# Side-chain changes in a nanobody against a Limnobacter copper-binding protein

The target was a copper-binding protein from Limnobacter, or possibly one domain of it.

Target sequence: MKLTTLTKPLLVASFLGLSAIAHAADPNAEVVQGEVKNVLADQGKVTLKHGLIKSMKMPPMTMNYKVKDPAMLKGLQKGDHVEFQLDSDMVIEDIHKK

Starting nanobody, numbered sequentially rather than by an antibody scheme: QVQLQESGGGLVQPGGSLRLSCAASGSISGINNMGWYRQPPGKQREWVATILSDGTIYYADSVKGRFAISRDNAKNTVYLQMNDLKPEDTAVYYCNADDDFGQSWGQGTQVTVSS

Computed backbone of the complex, before any changes:
């Protein structure tokens, strides 16, 4: 008679749902128009007279913004026309001179 | 930097009223604008009202005629009087201030309009 030792495989039931698809960024994020009123590039801060922000139904105003990366403000100066994108806390994620 | 503290949120029936307050403290010199934003359940934050340093006031179309923003400069406090509240006004309401350091946000206060 053969002696067969069967080790049962440990059945790990993973019932935790995994998000099948996650996108790190929205490629269609709103682009806002603005005019630079002041720049504190070493502090990552810019004052913009922005155009309409459609996603927030926000009319044109002059506001102070932080940028995610102070290097984004390199070469910007008062009077420049820019396009920029905001995160959900209204921090600038991208900004460039037109 | 500026610190903002909201108060006055709560549960109210349709047609009711609430008054929100936002007290600014800390480095309050150079505050340019103060305003209110709201985040409805499952939606992006949207703008509600802004009061400029010169007293100019802007409202979102959805709240115009029902909400009134005001500022008490001696107390560095902004108010949002919300009248004729509707279920679609249900949101977390955030106070915002912009100054020389960018924008500051409060922690938010829940407003729930339900029967």
């Amino acid at each position: 008679m053969k002696l067969t030792t069967l080790t049962k495989p440990l059945l790990v039931a993973s019932f935790l749902g995994l998000s099948a698809i996650a996108h790190a960024a929205d490629p269609n994020a709103e682009v806002v128009q603005g005019e630079v009123k002041n720049v504190l590039a070493d502090q990552g801060k810019v004052t913009l007279k922005h155009g309409l922000i459609k996603s927030m139904k926000m009319p044109p105003m002059t506001m102070n913004y932080k940028v995610k990366d102070p290097a984004m403000l390199k070469g910007l100066q008062k009077g420049d026309h820019v396009e920029f994108q905001l995160d959900s806390d209204m921090v600038i994620e991208d900004i460039h001179k037109k | 930097q500026v610190q903002l503290q909201e108060s006055g949120g709560g549960l109210v029936q349709p047609g009711g009223s609430l008054r929100l307050s936002c007290a600014a403290s800390g480095s309050i010199s150079g505050i340019n604008n103060m305003g209110w934003y709201r985040q409805p359940p499952g939606k992006q934050r949207e703008w509600v009202a802004t009061i400029l340093s010169d007293g100019t006031i802007y409202y979102a179309d959805s709240v115009k005629g029902r909400f009134a923003i005001s500022r008490d400069n001696a107390k560095n406090t902004v108010y949002l009087q919300m009248n004729d509240l509707k279920p679609e006004d249900t949101a977390v309401y955030y106070c915002n201030a912009d100054d020389d350091f960018g924008q500051s946000w409060g922690q938010g206060t829940q407003v729930t309009v339900s029967s």

All structures and binding effects described here came from prediction, and none was measured.

## 1. G102I

Carrying G102I, the nanobody probably bound no differently from the template, the best design so far and here the starting one. Gly102, in CDR3, had grazed the target's Asn64, Tyr65 and Lys66, whereas isoleucine only brushed Lys45. Binder Asp98 gained a salt bridge to that lysine but lost its hydrogen bond to the Asn64 backbone. Gains and losses may have cancelled, and glycine stayed.

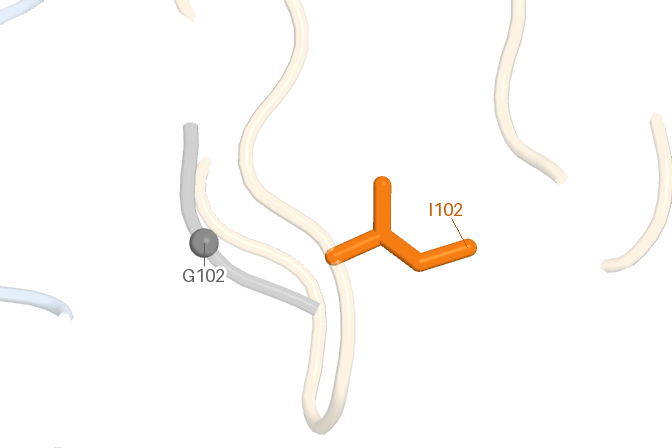
G102I, with the old binder overlaid on the new pose, the old residue gray and the new orange; target residues, blue in close-ups, are too distant to appear. Here and below, any dashes link polar atoms that lie close in one sampled model; the text follows the consensus of the predictions, so the two can differ.

## 2. D100K

Under D100K, predicted binding was essentially unaffected. Both aspartate and lysine at this CDR3 position lay at the fringe of the target's Lys45 and Asn64. Such slight contact may explain why reversing the charge mattered so little. The template was retained.

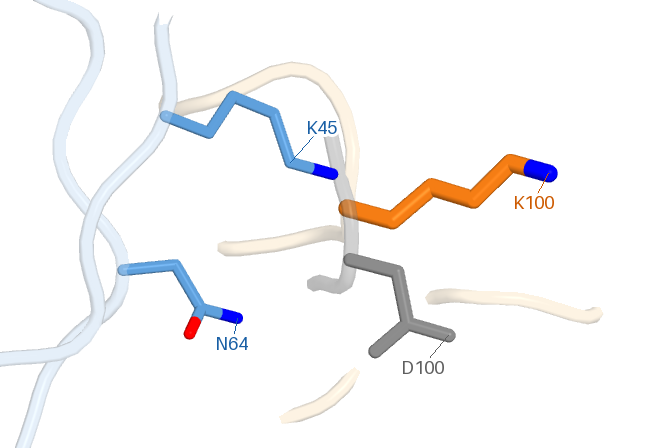
D100K beside target Lys45 and Asn64.

## 3. F101N

F101N likely made the nanobody a tighter binder than the template. Phe101 in CDR3 had rested against the target's Lys45, while asparagine formed a hydrogen bond with it. An amide oxygen can accept a bond from a lysine's charged tip, which plausibly suited this spot better than an aromatic ring. This design became the template.

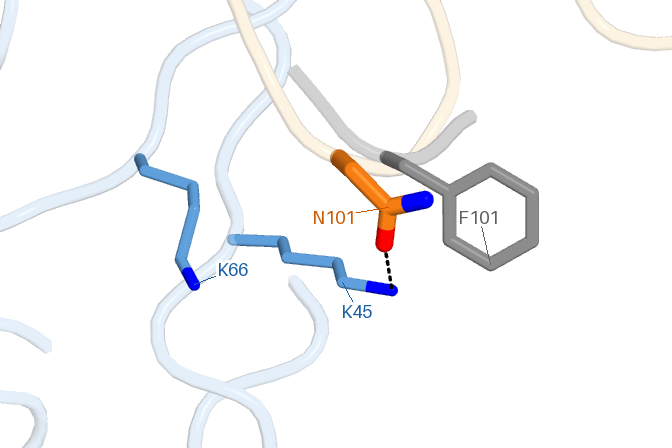
F101N with target Lys45 and Lys66.

## 4. T50V

Carrying T50V, the nanobody was predicted to bind worse than the template. Thr50 in CDR2 had packed against the target's Met61; valine met Pro59 instead, in a different binding pose. The two side chains are similar in shape, so the hydroxyl may have mattered, although it had no evident bond to the target. Threonine was kept.

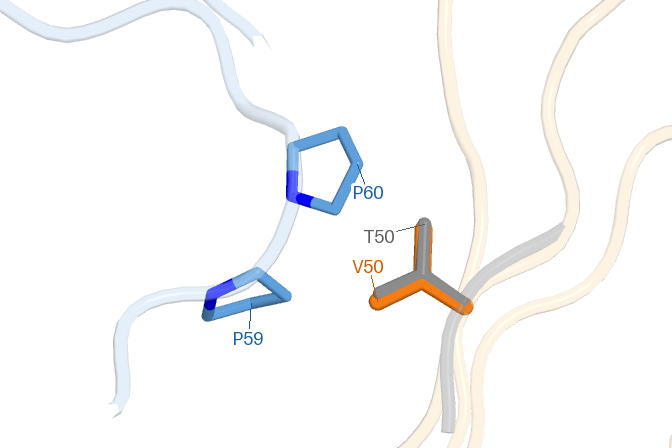
T50V near target Pro59 and Pro60, with the old binder overlaid on the new pose.

## 5. D98G

D98G greatly diminished predicted binding, and the nanobody could not be placed reliably on the target. Asp98 in CDR3 had lain against the target's Met63 and Asn64 and hydrogen-bonded to the Asn64 backbone. Glycine has no side chain and makes a loop more flexible, so the change probably removed an anchor. It was discarded.

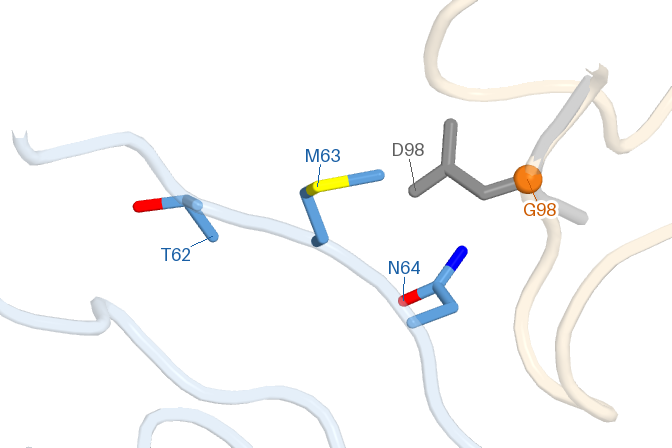
D98G laid onto the earlier pose, with target Thr62, Met63 and Asn64.

## 6. D98E

In the D98E variant, modelled recognition of the target was poorer than in the template. Glutamate formed a salt bridge with the target's Lys45 and still bonded to Asn64, but no longer to its backbone, and it left Met63. The salt bridge from binder Arg45 to target Asp89 also disappeared. The extra methylene apparently spoiled a close fit despite the new charge pairing, and the change was dropped.

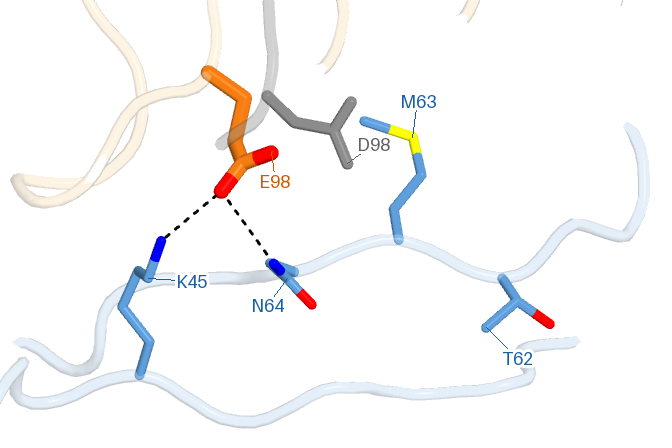
D98E with target Lys45, Thr62, Met63 and Asn64.

## 7. D99L

Carrying D99L, the nanobody was probably a weaker binder than the template. The backbone of Asp99 in CDR3 had hydrogen-bonded to the target's Asn64, whereas leucine merely skimmed Thr62 in a different pose. Since the lost bond came from the main chain, the hydrophobic side chain presumably acted indirectly, by repositioning the loop. The template stood.

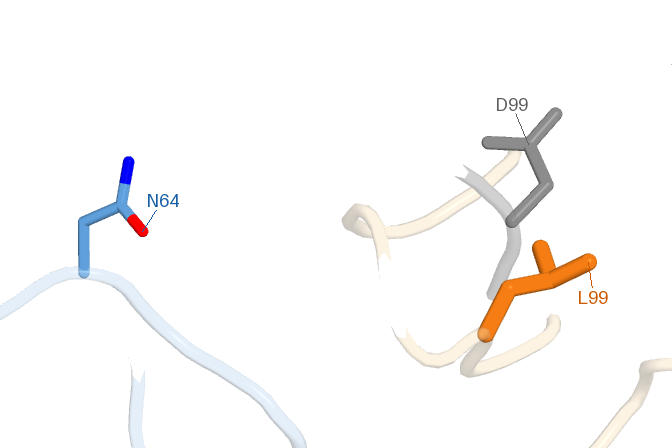
D99L beside target Asn64.

## 8. G102A

Under G102A, computed binding was worse. Alanine retained only a faint contact with the target's Lys66, and neighbouring binder Asn101 lost its hydrogen bond to Lys45. Crowding alone was an unlikely cause, because the larger isoleucine had been tolerated, although next to Phe101. The methyl group may instead have disturbed Asn101, and it was not kept.

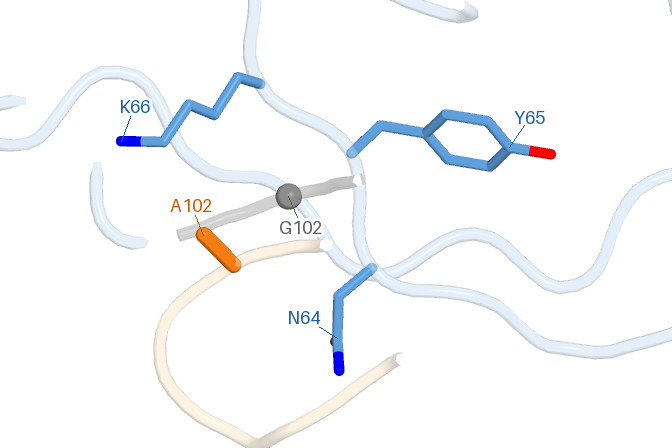
G102A with target Asn64, Tyr65 and Lys66.

## 9. Q103Y

Q103Y likely made the nanobody a much looser binder than the template. Gln103 in CDR3 had hydrogen-bonded to the backbone of the target's Asn64; tyrosine leaned on Met90 instead. Binder Asp98 also lost its hold on Met63 and the Asn64 backbone, and binder Thr50 left Met61. Aromatic packing and new salt bridges elsewhere seemed poor compensation, so glutamine remained.

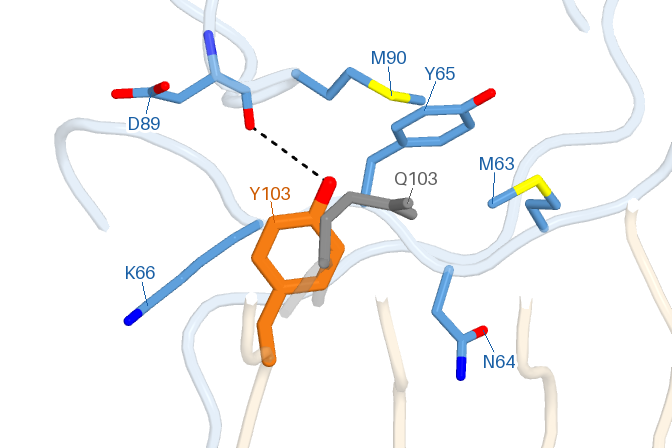
Q103Y with target Met63, Asn64, Tyr65, Lys66, Asp89 and Met90.

## 10. D98W

Carrying D98W, the nanobody was expected to bind worse than the template. In a new pose, tryptophan nestled among the target's Met58, Pro59, Met61, Met63 and Met90, without aspartate's bond to the Asn64 backbone. Methionines are good partners for aromatic rings, yet this broad packing apparently could not replace the original polar fit. The change was set aside.

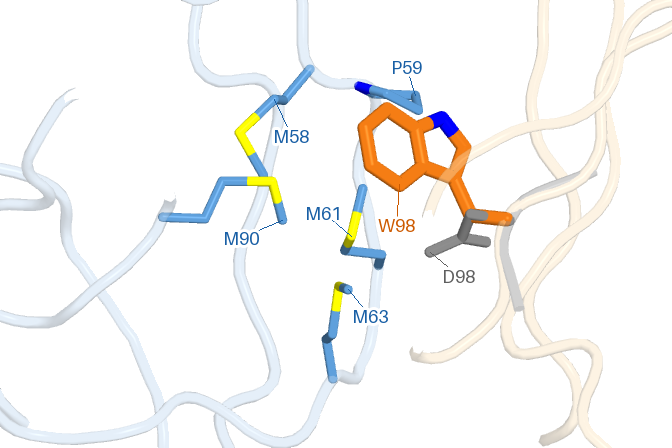
D98W among target Met58, Pro59, Met61, Met63 and Met90, with the old binder overlaid on the new pose.

## 11. G102N

G102N sharply diminished predicted binding. Asparagine only grazed the target's Lys45 and Lys66, and the pose shifted. Binder Thr50 parted from Met61, and binder Asp98 from Met63 and the Asn64 backbone. The cost thus seemed to arise away from the changed residue, and glycine was retained.

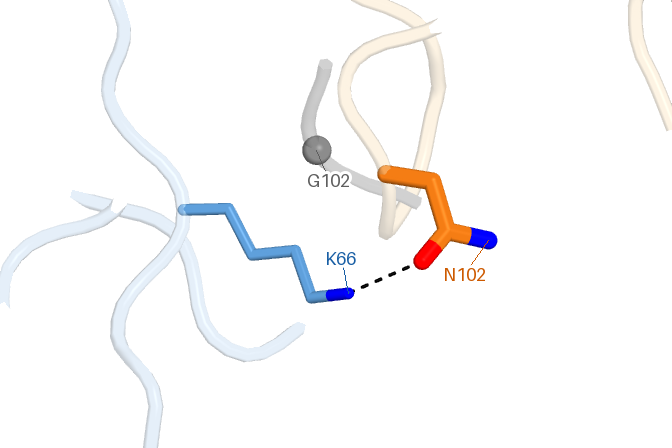
G102N near target Lys66, with the old binder overlaid on the new pose.

## 12. N33M and G102K

In the variant combining N33M and G102K, predicted recognition was far poorer than in the template, and no dependable pose emerged. Asn33 in CDR1 had hydrogen-bonded to the backbone of the target's Thr62, a role methionine is ill suited to. Lysine at binder position 102 also added a positive charge near target Lys66. Either change could have been responsible, and neither was kept.

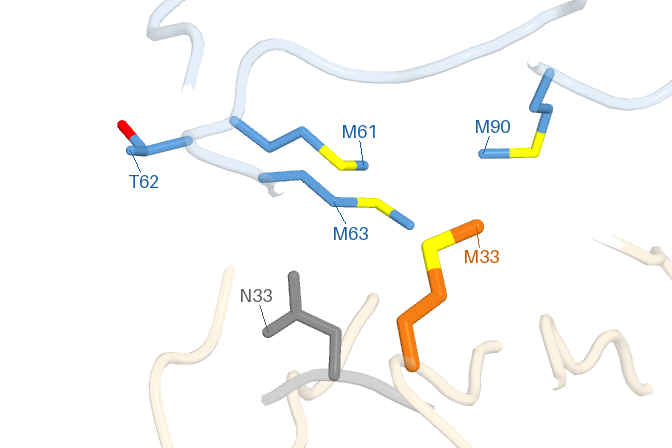
N33M with target Met61, Thr62, Met63 and Met90.

## 13. N32G and T50F

Carrying N32G and T50F, the nanobody was probably a far weaker binder than the template, with its placement left uncertain. Asn32 in CDR1 had only lightly touched the target's Thr62 and Asn64, while binder Thr50 had packed against Met61. Phenylalanine may have crowded that contact, or glycine may have loosened CDR1. The effects could not be separated, and both changes were dropped.

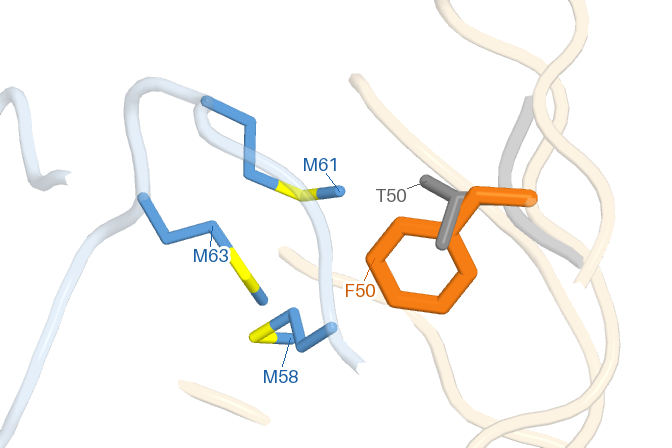
T50F with target Met58, Met61 and Met63.

## 14. N33I

Under N33I, modelled binding was far worse, again without a trustworthy pose. Isoleucine's branched, nonpolar side chain cannot reproduce an amide's hydrogen bond to the backbone of target Thr62. This suggested that binder position 33 needed a polar group, consistent with the earlier design containing N33M. Asparagine stayed.

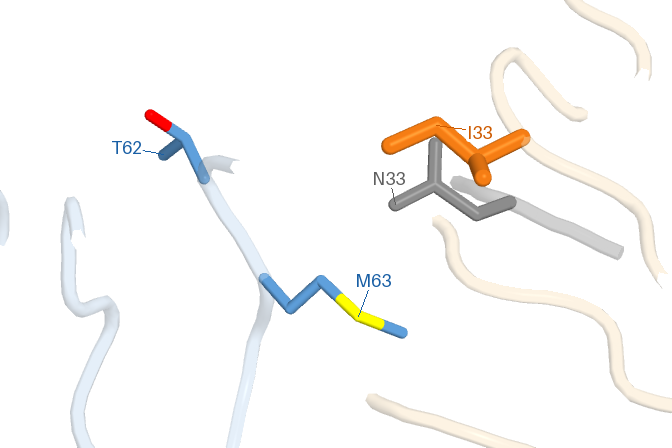
N33I beside target Thr62 and Met63.

## 15. D98N

D98N likely made the nanobody a tighter binder than the template. Asparagine preserved the packing on the target's Met63 and Asn64 and the bond to the Asn64 backbone, while framework Glu46 of the binder gained contact with target Met56. Unlike glycine, glutamate or tryptophan, asparagine matches aspartate's shape, and a neutral amide is probably easier to bury beside methionine. This design became the template.

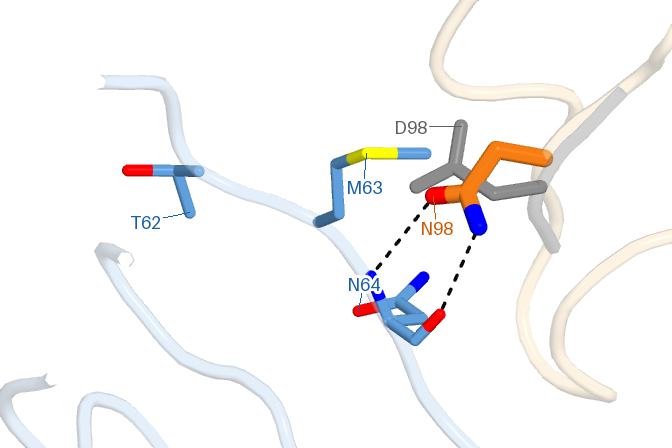
D98N with target Thr62, Met63 and Asn64.

## 16. G102D

Carrying G102D, the nanobody was predicted to bind far worse than the template. Aspartate formed a salt bridge with the target's Lys45, where glycine had made only glancing contacts nearby. However, binder Asn101 lost its bond to that lysine, and binder Thr50 and Gln103 lost their packing on Met61 and Met90, respectively. The new pairing seemingly came at the expense of the wider fit and was not adopted.

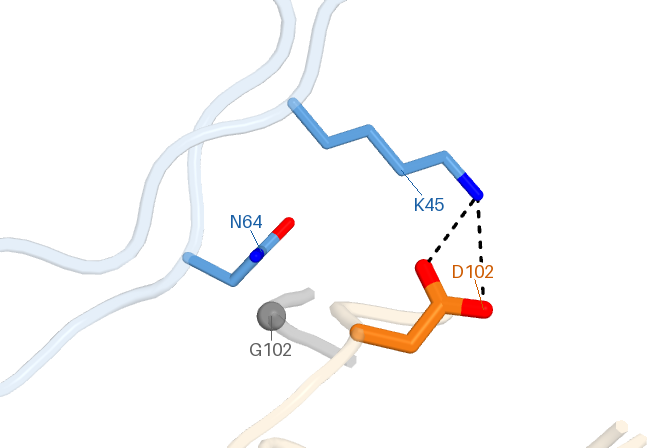
G102D with target Lys45 and Asn64, with the old binder overlaid on the new pose.

## 17. L52P and D99Q

Together, L52P and D99Q enhanced predicted binding. Neither leucine nor proline at position 52 in CDR2 touched the target consistently. Binder Gln99 kept the main-chain bond to target Asn64, while binder Asn101 lost its bond to Lys45. These contacts did not explain the gain, and neither change could be credited alone. Both were carried forward.

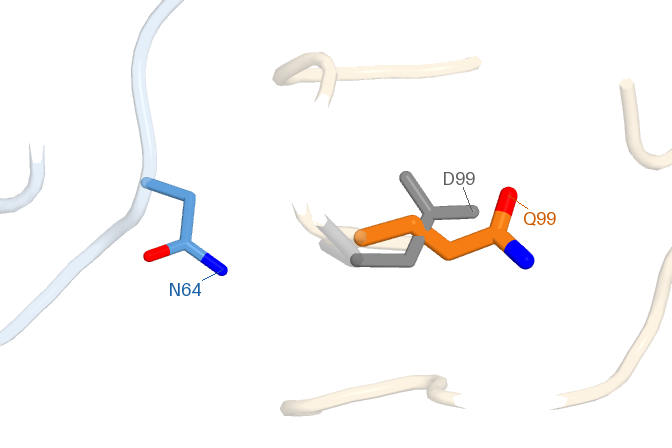
D99Q beside target Asn64.

## The final design and the target's preferences

The best design combined L52P, D98N, D99Q and F101N. It was predicted to bind far better than the starting nanobody, with a confidently modelled interface.

Final sequence: QVQLQESGGGLVQPGGSLRLSCAASGSISGINNMGWYRQPPGKQREWVATIPSDGTIYYADSVKGRFAISRDNAKNTVYLQMNDLKPEDTAVYYCNANQDNGQSWGQGTQVTVSS

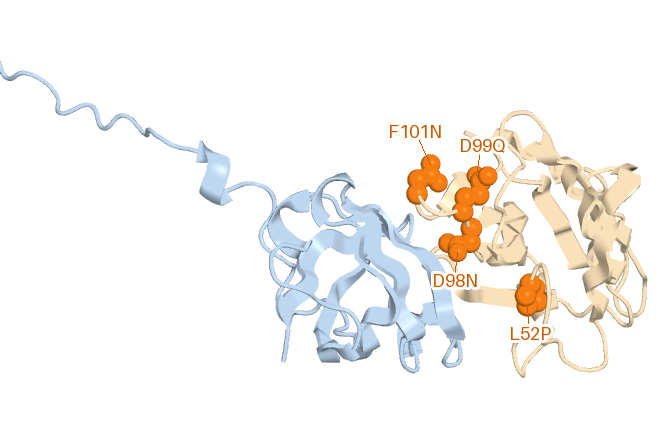
The final complex, with the target pale blue, the binder pale orange and the side chains that differ from the start as orange spheres.

The predictions favored a binder that covered the target's methionine-rich surface while hydrogen-bonding along the adjoining strand. The binder's aromatic Tyr37, Trp47, Tyr58 and Trp105 together covered Met56, Met58, Pro59, Met61 and Met90. Binder Arg45, Glu46 and Asp100 paired with target Asp89, Lys57 and Lys45, respectively, although aspartate at 100 had proved replaceable in the starting design. The other residues in this group were never varied.

Target Asn64 was the focus of CDR3, bonding with binder residues 98, 99 and 103. The models preferred a short, neutral amide at 98, a polar residue at 99 and glutamine over tyrosine at 103. They also favored asparagine at 33 and 101, although neither residue's earlier hydrogen bond featured in the final interface, along with threonine at 50 and glycine at 102, where only isoleucine was tolerated. They disfavored hydrophobic replacements for the polar residues at 33, 50, 98, 99 and 103, and salt bridges to target Lys45 gained at the cost of packing on Met61, Met63 or Met90.